# A minibinder against a lytic transglycosylase domain

## The target surface

The binder covers a surface formed by helices and neighbouring loops of a lytic transglycosylase domain-containing protein from Pseudomonadota. Aromatic and aliphatic side chains lie here alongside polar and charged ones. The binder is a helical protein of 64 residues.

Target sequence: MIDLPPASPPVAPYTAAINRETCVLQAAAHYRAHPDLVRAIIRTEKGTTGKVSYNKNGSFDMGLMQINSVHLTDFKKFNISRDMLVNNECLNIFIGTYLLRRGMLGTEDFWKGVGNYHSTTPEKNALYKQRVWENLKVIQGRK

Starting design: MTKKEAKKVIEENVKDDMDLYGYLLSGEPRDKKIFKKKLNKKTGENYTDEDVDKMVEVLFEMLE

Backbone model:
Amino acid sequence: MIDLPPASPPVAPYTAAINRETCVLQAAAHYRAHPDLVRAIIRTEKGTTGKVSYNKNGSFDMGLMQINSVHLTDFKKFNISRDMLVNNECLNIFIGTYLLRRGMLGTEDFWKGVGNYHSTTPEKNALYKQRVWENLKVIQGRK
Amino acid sequence: MTKKEAKKVIEENVKDDMDLYGYLLSGEPRDKKIFKKKLNKKTGENYTDEDVDKMVEVLFEMLE
């Protein structure tokens, strides 16, 4: 069962001053994803803490994992604001990893599940999962 | 299966096969069963659940 971060109290454990690598490892362990998959998604999204990217449909993508603003209504119920997702890198990693796993639970096809992080539209899903695979190979190949 | 043997299987059969790599990378019980079935079909071998568990262990030790 996948859990969201607690709605109350606030996400204080996720706001602690810790480095990105520790946050990736903790989020991956918590949501049962491989850390390299999380790293590959971060690389694919090309996001940075503080970054907001506007989409043609009026939505926007927030922070390191480029989390879409469509989720703000749901996350506001858990005291997770736009500013937190844009600016709190560790929280962004935890929420992004949660969304990744949620998309993966919707299918038995591993890579379709990864593509669901971006889109359930078959063409967009296929392009995204291929980009994630290519970045995963880059990460593995640097070893 | 030893770690050395598992690493060789991964290097030869898995690391460039997107589909197989994903199921091994997942590590979840259902995905390991899918991985085993696909790997045995690809290689003609009869790798066991224990062999797959070793391959998962080795893949996680190869973290970047």

All structures and effects described here are computational predictions, untested by experiment. Substitutions always refer to the binder, and each mutant is made from, and compared with, the best design so far.

At the start, the binder's second helix supplies most contacts. Its Met18 rests against target Trp111, Lys129, Gln130 and Trp133, and its Tyr21 against target Trp133, Leu136 and Gln140. Binder Tyr23 and Ser26 meet target Phe110, binder Leu25, Phe60 and Leu63 gather around target His34, and binder Glu28 forms a salt bridge with target Arg32.

## The second helix and the aromatic patch

The mutant p.Tyr21Arg/p.Asp31Glu/p.Leu59Gln is predicted to be neutral. Arginine keeps the tyrosine's packing against target Trp133 and a hydrogen bond to Gln140, but loses Leu136, so a long chain with a polar tip may partly replace the ring. Binder position 31 remains without a stable contact, and Gln59 only grazes target His34. The starting design is retained.

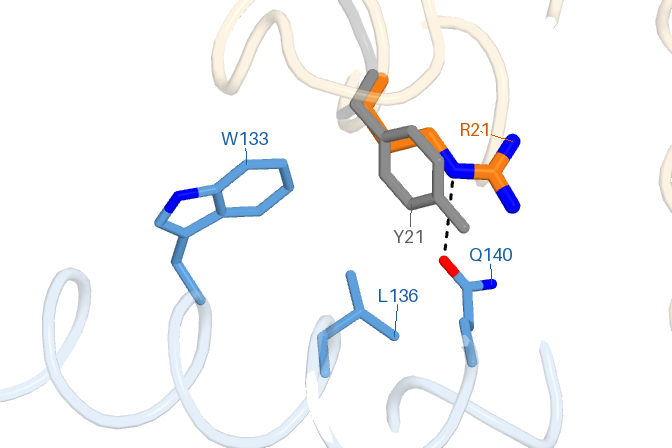
Binder p.Tyr21Arg beside target Trp133, Leu136 and Gln140, with the old side chain gray, the new one orange and target residues blue. Throughout, dashed lines are the polar contacts of just the one model drawn; the discussion ignores those that don't recur across predictions.

With p.Gly22Thr/p.Asp31His, predicted affinity falls sharply. Binder Gly22 lies just within reach of target Phe110 and Trp111, whereas Asp31 has no lasting partner on the target. A branched threonine may not fit where glycine has only a hydrogen, although the mutant cannot be placed reliably enough to show a clash.

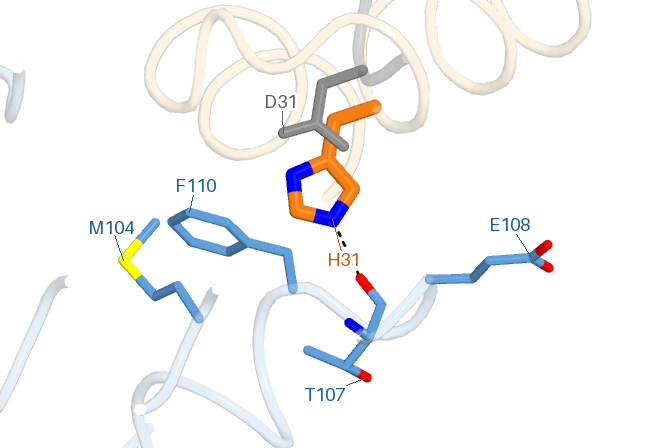
Binder p.Asp31His with target Met104, Thr107, Glu108 and Phe110.

The pair p.Asp16Phe/p.Gly22Met is predicted to weaken binding greatly. Binder Asp16, in a loop, originally brushes target Trp133. Both substitutions add hydrophobic bulk near the target's aromatic rings, yet no dependable binding mode emerges, perhaps because there is no room to bury it.

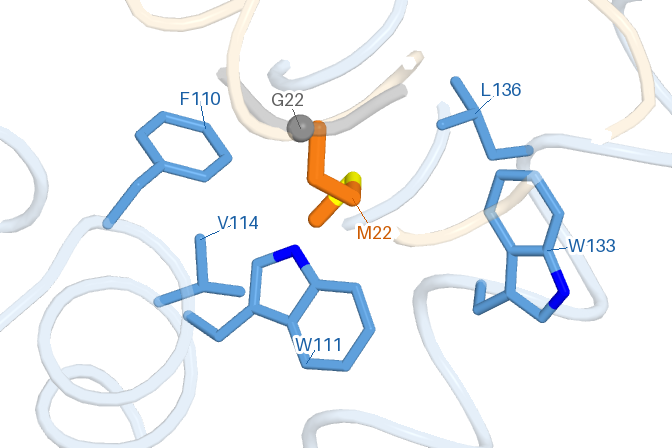
Binder p.Gly22Met among target Phe110, Trp111, Val114, Trp133 and Leu136.

For p.Gly22Val/p.Arg30Gln, the predicted effect is strongly deleterious. Binder Arg30, in the third helix, lies against target Glu108, and glutamine removes its complementary charge. Valine may also crowd target Phe110 and Trp111. The mutant's position is uncertain, and the two effects cannot be separated.

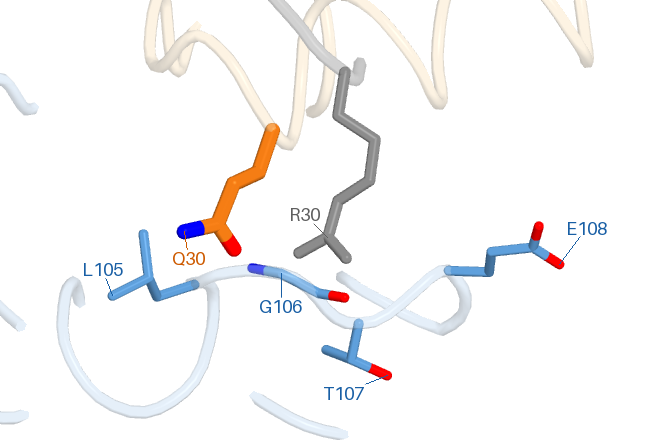
Binder p.Arg30Gln near target Leu105, Gly106, Thr107 and Glu108.

## The edges of the interface

Predicted affinity is essentially unchanged by p.Leu25Asn/p.Leu63Trp/p.Glu64Gly. Binder Asn25 still meets target His34 and adds Phe110, Trp63 packs against target Gln140 instead of His34, and Gly64 makes only glancing contacts. Binder Glu28 switches its salt bridge from target Arg32 to Arg101, while binder Tyr23 loses its hold on target Glu108 and Phe110. Gains and losses appear to cancel, and the substitutions are not kept.

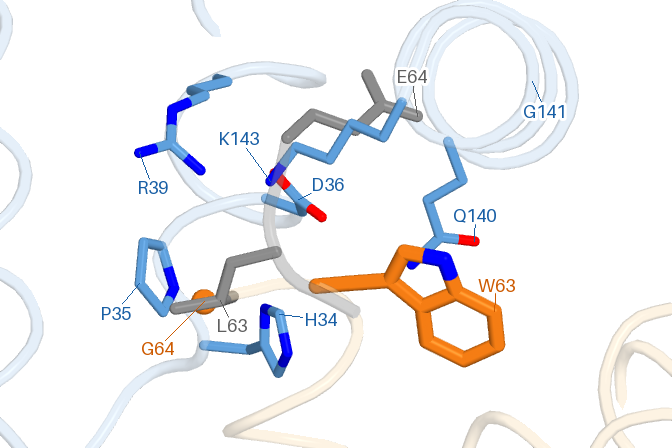
Binder p.Leu63Trp/p.Glu64Gly with target residues including His34, Asp36, Gln140 and Lys143.

The mutant p.Lys15Asp/p.Pro29Trp is predicted to strengthen binding. Binder Lys15 only skims target Trp133, and neither new residue has a stable target contact, so their contacts do not explain the gain. Elsewhere, binder Tyr21 gains target Arg142 and binder Leu25 gains target Phe110, while hydrogen bonds to target Glu108 and Lys143 disappear. An indirect effect on the binder's shape or charge is possible. Both substitutions are carried forward.

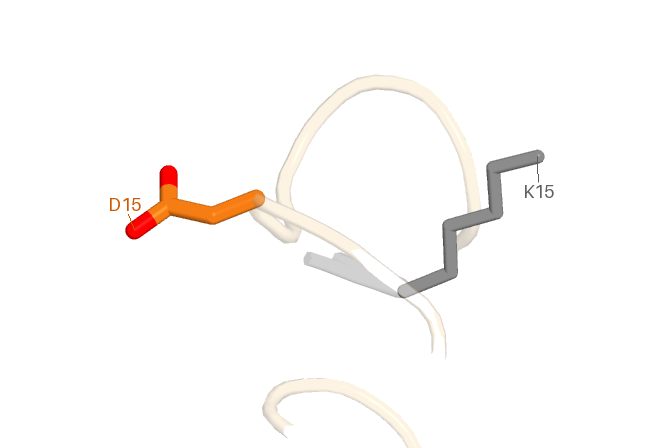
Binder p.Lys15Asp, with the old binder superimposed on the new pose and no target residue near enough to draw.

## The contact face of the second helix

Combining p.Met18Leu/p.Tyr21Phe lowers predicted affinity steeply. In the best design so far, Met18 touches target Trp111, Lys129, Gln130 and Trp133, and Tyr21 hydrogen-bonds to target Arg142. Leucine is shorter than methionine and branched, and phenylalanine lacks the hydroxyl. Either seemingly conservative change could matter, and no reliable complex is obtained.

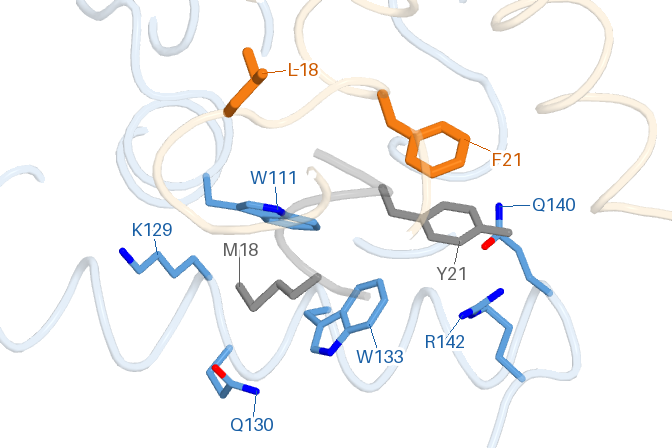
Binder p.Met18Leu/p.Tyr21Phe laid onto the earlier pose, with target Trp111, Lys129, Gln130, Trp133, Gln140 and Arg142.

The mutant p.Glu11Asp/p.Met18Ile is predicted to be highly deleterious. Binder Glu11 makes no consistent target contact, which points suspicion at position 18. Isoleucine branches next to the backbone and may be unable to follow methionine's path along target Trp111 and Trp133, though its placement is unresolved.

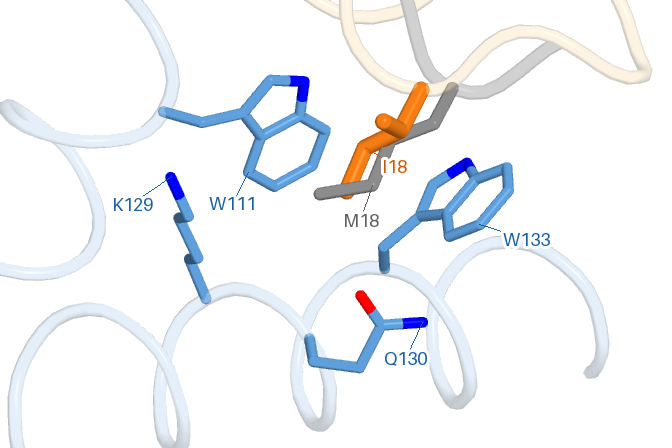
Binder p.Met18Ile against target Trp111, Lys129, Gln130 and Trp133.

With p.Gly22Tyr/p.Leu25Met, predicted affinity falls. Tyrosine adds a ring beside target Phe110 and Trp111, and methionine replaces a leucine seated on target His34 and Phe110. The new geometry is uncertain. The loss is milder than in the earlier Gly22 mutants, so side-chain volume alone does not seem to set the penalty.

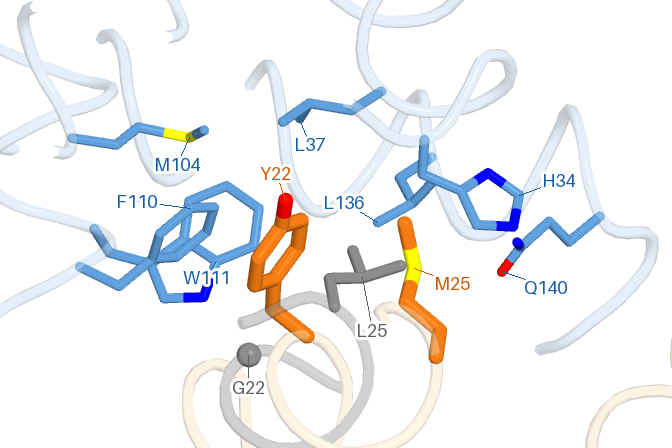
Binder p.Gly22Tyr/p.Leu25Met with target residues including His34, Phe110, Trp111 and Leu136.

The combination p.Tyr21Thr/p.Gly22Val is predicted to weaken binding severely. Threonine is probably too short to span target Trp133, Gln140 and Arg142 as tyrosine does, while valine adds bulk where the helix approaches target Phe110. The binder has no well-defined placement.

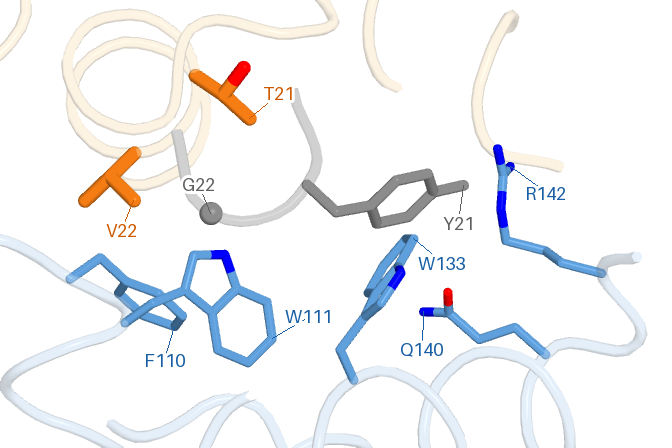
Binder p.Tyr21Thr/p.Gly22Val laid onto the earlier pose, with target Phe110, Trp111, Trp133, Gln140 and Arg142.

For p.Gly22Asn/p.Leu63Phe, the drop in predicted affinity is large. Binder Leu63 previously rests on target His34, and the new contacts cannot be assigned. Since an earlier mutant accommodates tryptophan at position 63, the likelier cause is asparagine, which would push a polar amide toward the target's aromatic rings.

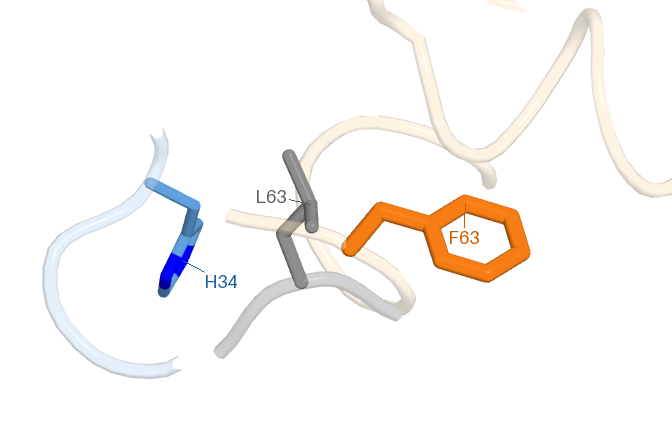
Binder p.Leu63Phe laid onto the earlier pose beside target His34.

The triple mutant p.Asp17Leu/p.Tyr21Arg/p.Leu25Phe is predicted to be strongly deleterious. It alters both Asp17 and Tyr21, which share target Trp133, and enlarges the side chain facing target His34 and Phe110. No trustworthy pose results. Arg21 is tolerated in an earlier mutant, so its companions or the changed background may be responsible.

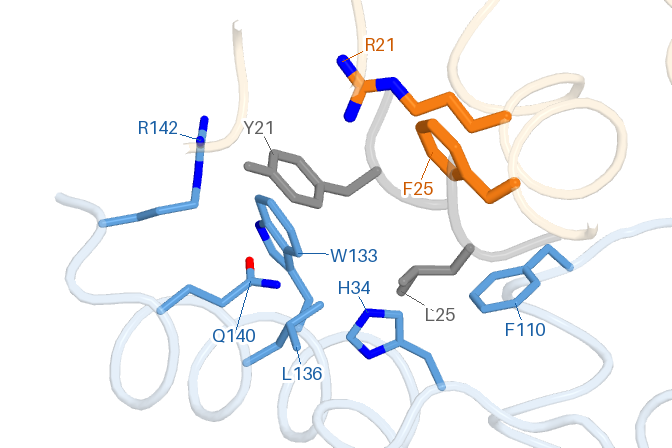
Binder p.Tyr21Arg/p.Leu25Phe laid onto the earlier pose, with target His34, Phe110, Trp133, Leu136, Gln140 and Arg142.

Introducing p.Gly22Val/p.Leu25Tyr greatly reduces predicted affinity. These positions lie one helical turn apart, and both face target Phe110. Enlarging them together could hold the helix off the surface, although the modelled complex is too uncertain to confirm this.

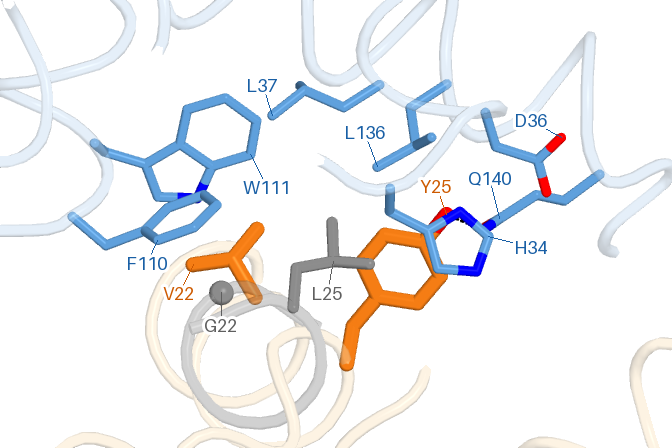
Binder p.Gly22Val/p.Leu25Tyr with target residues including His34, Leu37, Phe110 and Trp111.

In p.Met18Ile/p.Leu25Gly/p.Leu63Ser, binding is predicted to be much weaker. Both leucines that meet target His34 are cut back, and the methionine against target Trp111 is replaced. Glycine may also destabilise the helix at position 25. Lost packing is a plausible cause, but the mutant has no clear docking position.

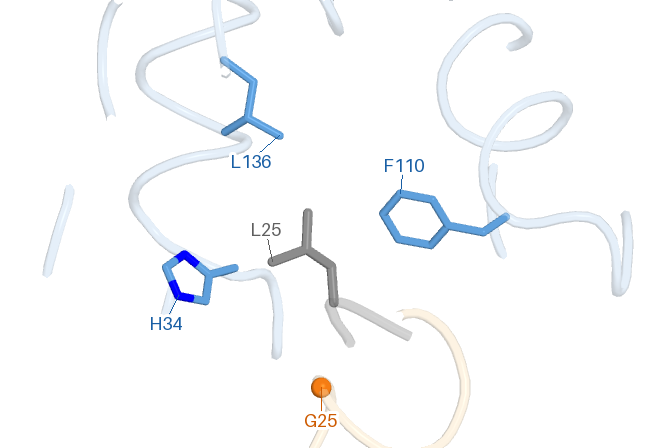
Binder p.Leu25Gly laid onto the earlier pose, with target His34, Phe110 and Leu136.

The pair p.Tyr21Phe/p.Gly22Tyr brings a steep fall in predicted affinity. It removes the hydroxyl available to target Arg142 and inserts a ring near target Phe110 and Trp111, leaving the bound arrangement undetermined. Tyr22 fares worse here than alongside Met25, suggesting that the accompanying substitution also matters.

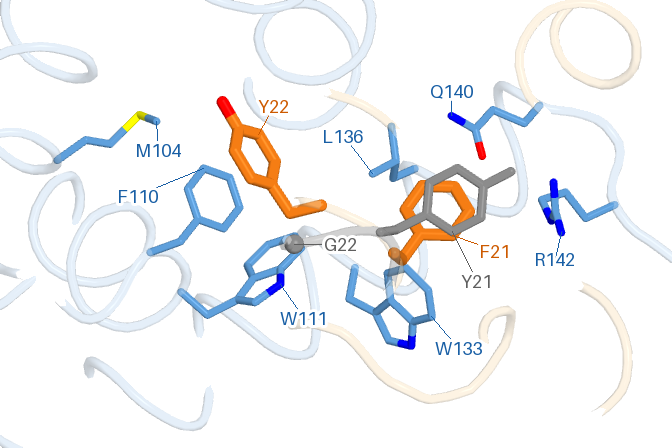
Binder p.Tyr21Phe/p.Gly22Tyr with target residues including Phe110, Trp111, Trp133 and Arg142.

## The second helix and its neighbouring helices

With p.Glu11Lys/p.Tyr21Met/p.Phe60His, predicted affinity rises. The binder shifts, and Met21 lies against target Trp133, Leu136 and Gln140, giving up tyrosine's hydrogen bond to Arg142. A flexible nonpolar chain appears compatible with this patch. Neither position 11 nor 60 holds a stable target contact before or after, but indirect contributions cannot be excluded. All three substitutions enter the best design so far.

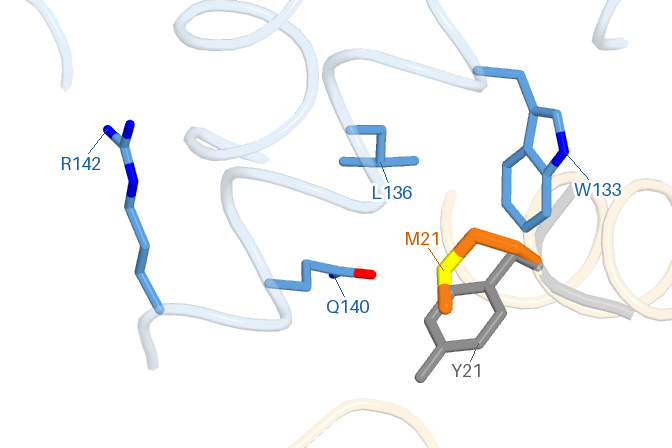
Binder p.Tyr21Met beside target Trp133, Leu136, Gln140 and Arg142.

The mutant p.Met18Ile/p.Leu25Gln is predicted to weaken binding substantially. It replaces the methionine lying on target Trp111, Lys129 and Trp133 and the leucine on target His34 and Phe110, and cannot be positioned with confidence. Polar asparagine is tolerated at position 25 in an earlier mutant, so isoleucine is the more probable cause.

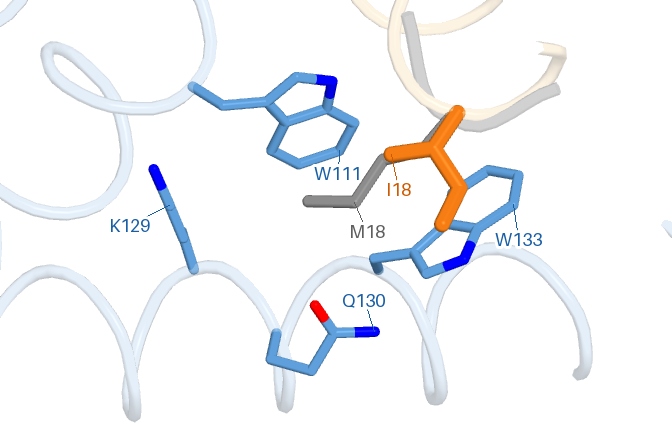
Binder p.Met18Ile laid onto the earlier pose, with target Trp111, Lys129, Gln130 and Trp133.

With p.Asn13Tyr/p.Met21Tyr, predicted affinity rises sharply. The binder shifts again, and the restored Tyr21 keeps methionine's packing partners while hydrogen-bonding to target Gln140. Binder Tyr23 gains hydrogen bonds to the backbone of target Glu108 and Phe110. These may outweigh some lost packing by binder Asp17, Leu25 and Leu63, and the approach of binder Asp19 to the like-charged target Asp109. Tyr13 has no stable target contact, but its effect cannot be separated from that of Tyr21. Both are kept.

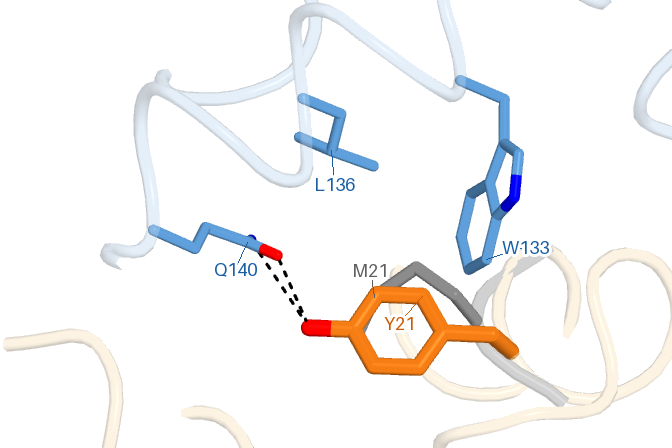
Binder p.Met21Tyr beside target Trp133, Leu136 and Gln140.

## The interface as a whole

The best design overall carries p.Glu11Lys/p.Asn13Tyr/p.Lys15Asp/p.Pro29Trp/p.Phe60His. Its interface is confidently modelled, and its predicted affinity is far above that of the start.

Final design: MTKKEAKKVIKEYVDDDMDLYGYLLSGEWRDKKIFKKKLNKKTGENYTDEDVDKMVEVLHEMLE

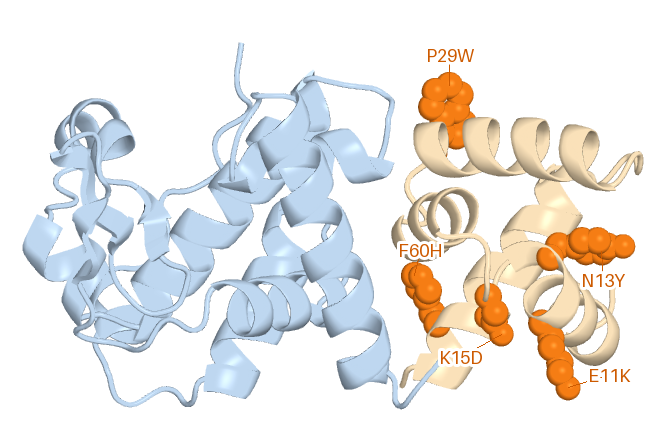
The final complex, with the target pale blue, the binder pale orange and side chains that differ from the start as orange spheres.

Of the changed residues, only His60 packs against the target, at His34. The second helix has its original sequence, so the gain may come largely from how the rest of the binder supports and positions it.

The predictions favor a helix with flexible, unbranched methionine at position 18 against target Trp111 and Trp133, and glycine at position 22 beside target Phe110 and Trp111. Position 21 suits a long side chain across target Trp133 and Gln140: arginine and methionine can be accommodated, while tyrosine offers both a ring and a hydrogen bond. Binder Tyr23 and Ser26 at target Phe110, binder Leu25 at target His34 and Leu136, and acidic binder Glu28 opposite target Arg32 support this core.

The predictions disfavor branched replacements for Met18 and any added side chain at position 22. Every such mutant loses predicted affinity, although each also carries other substitutions.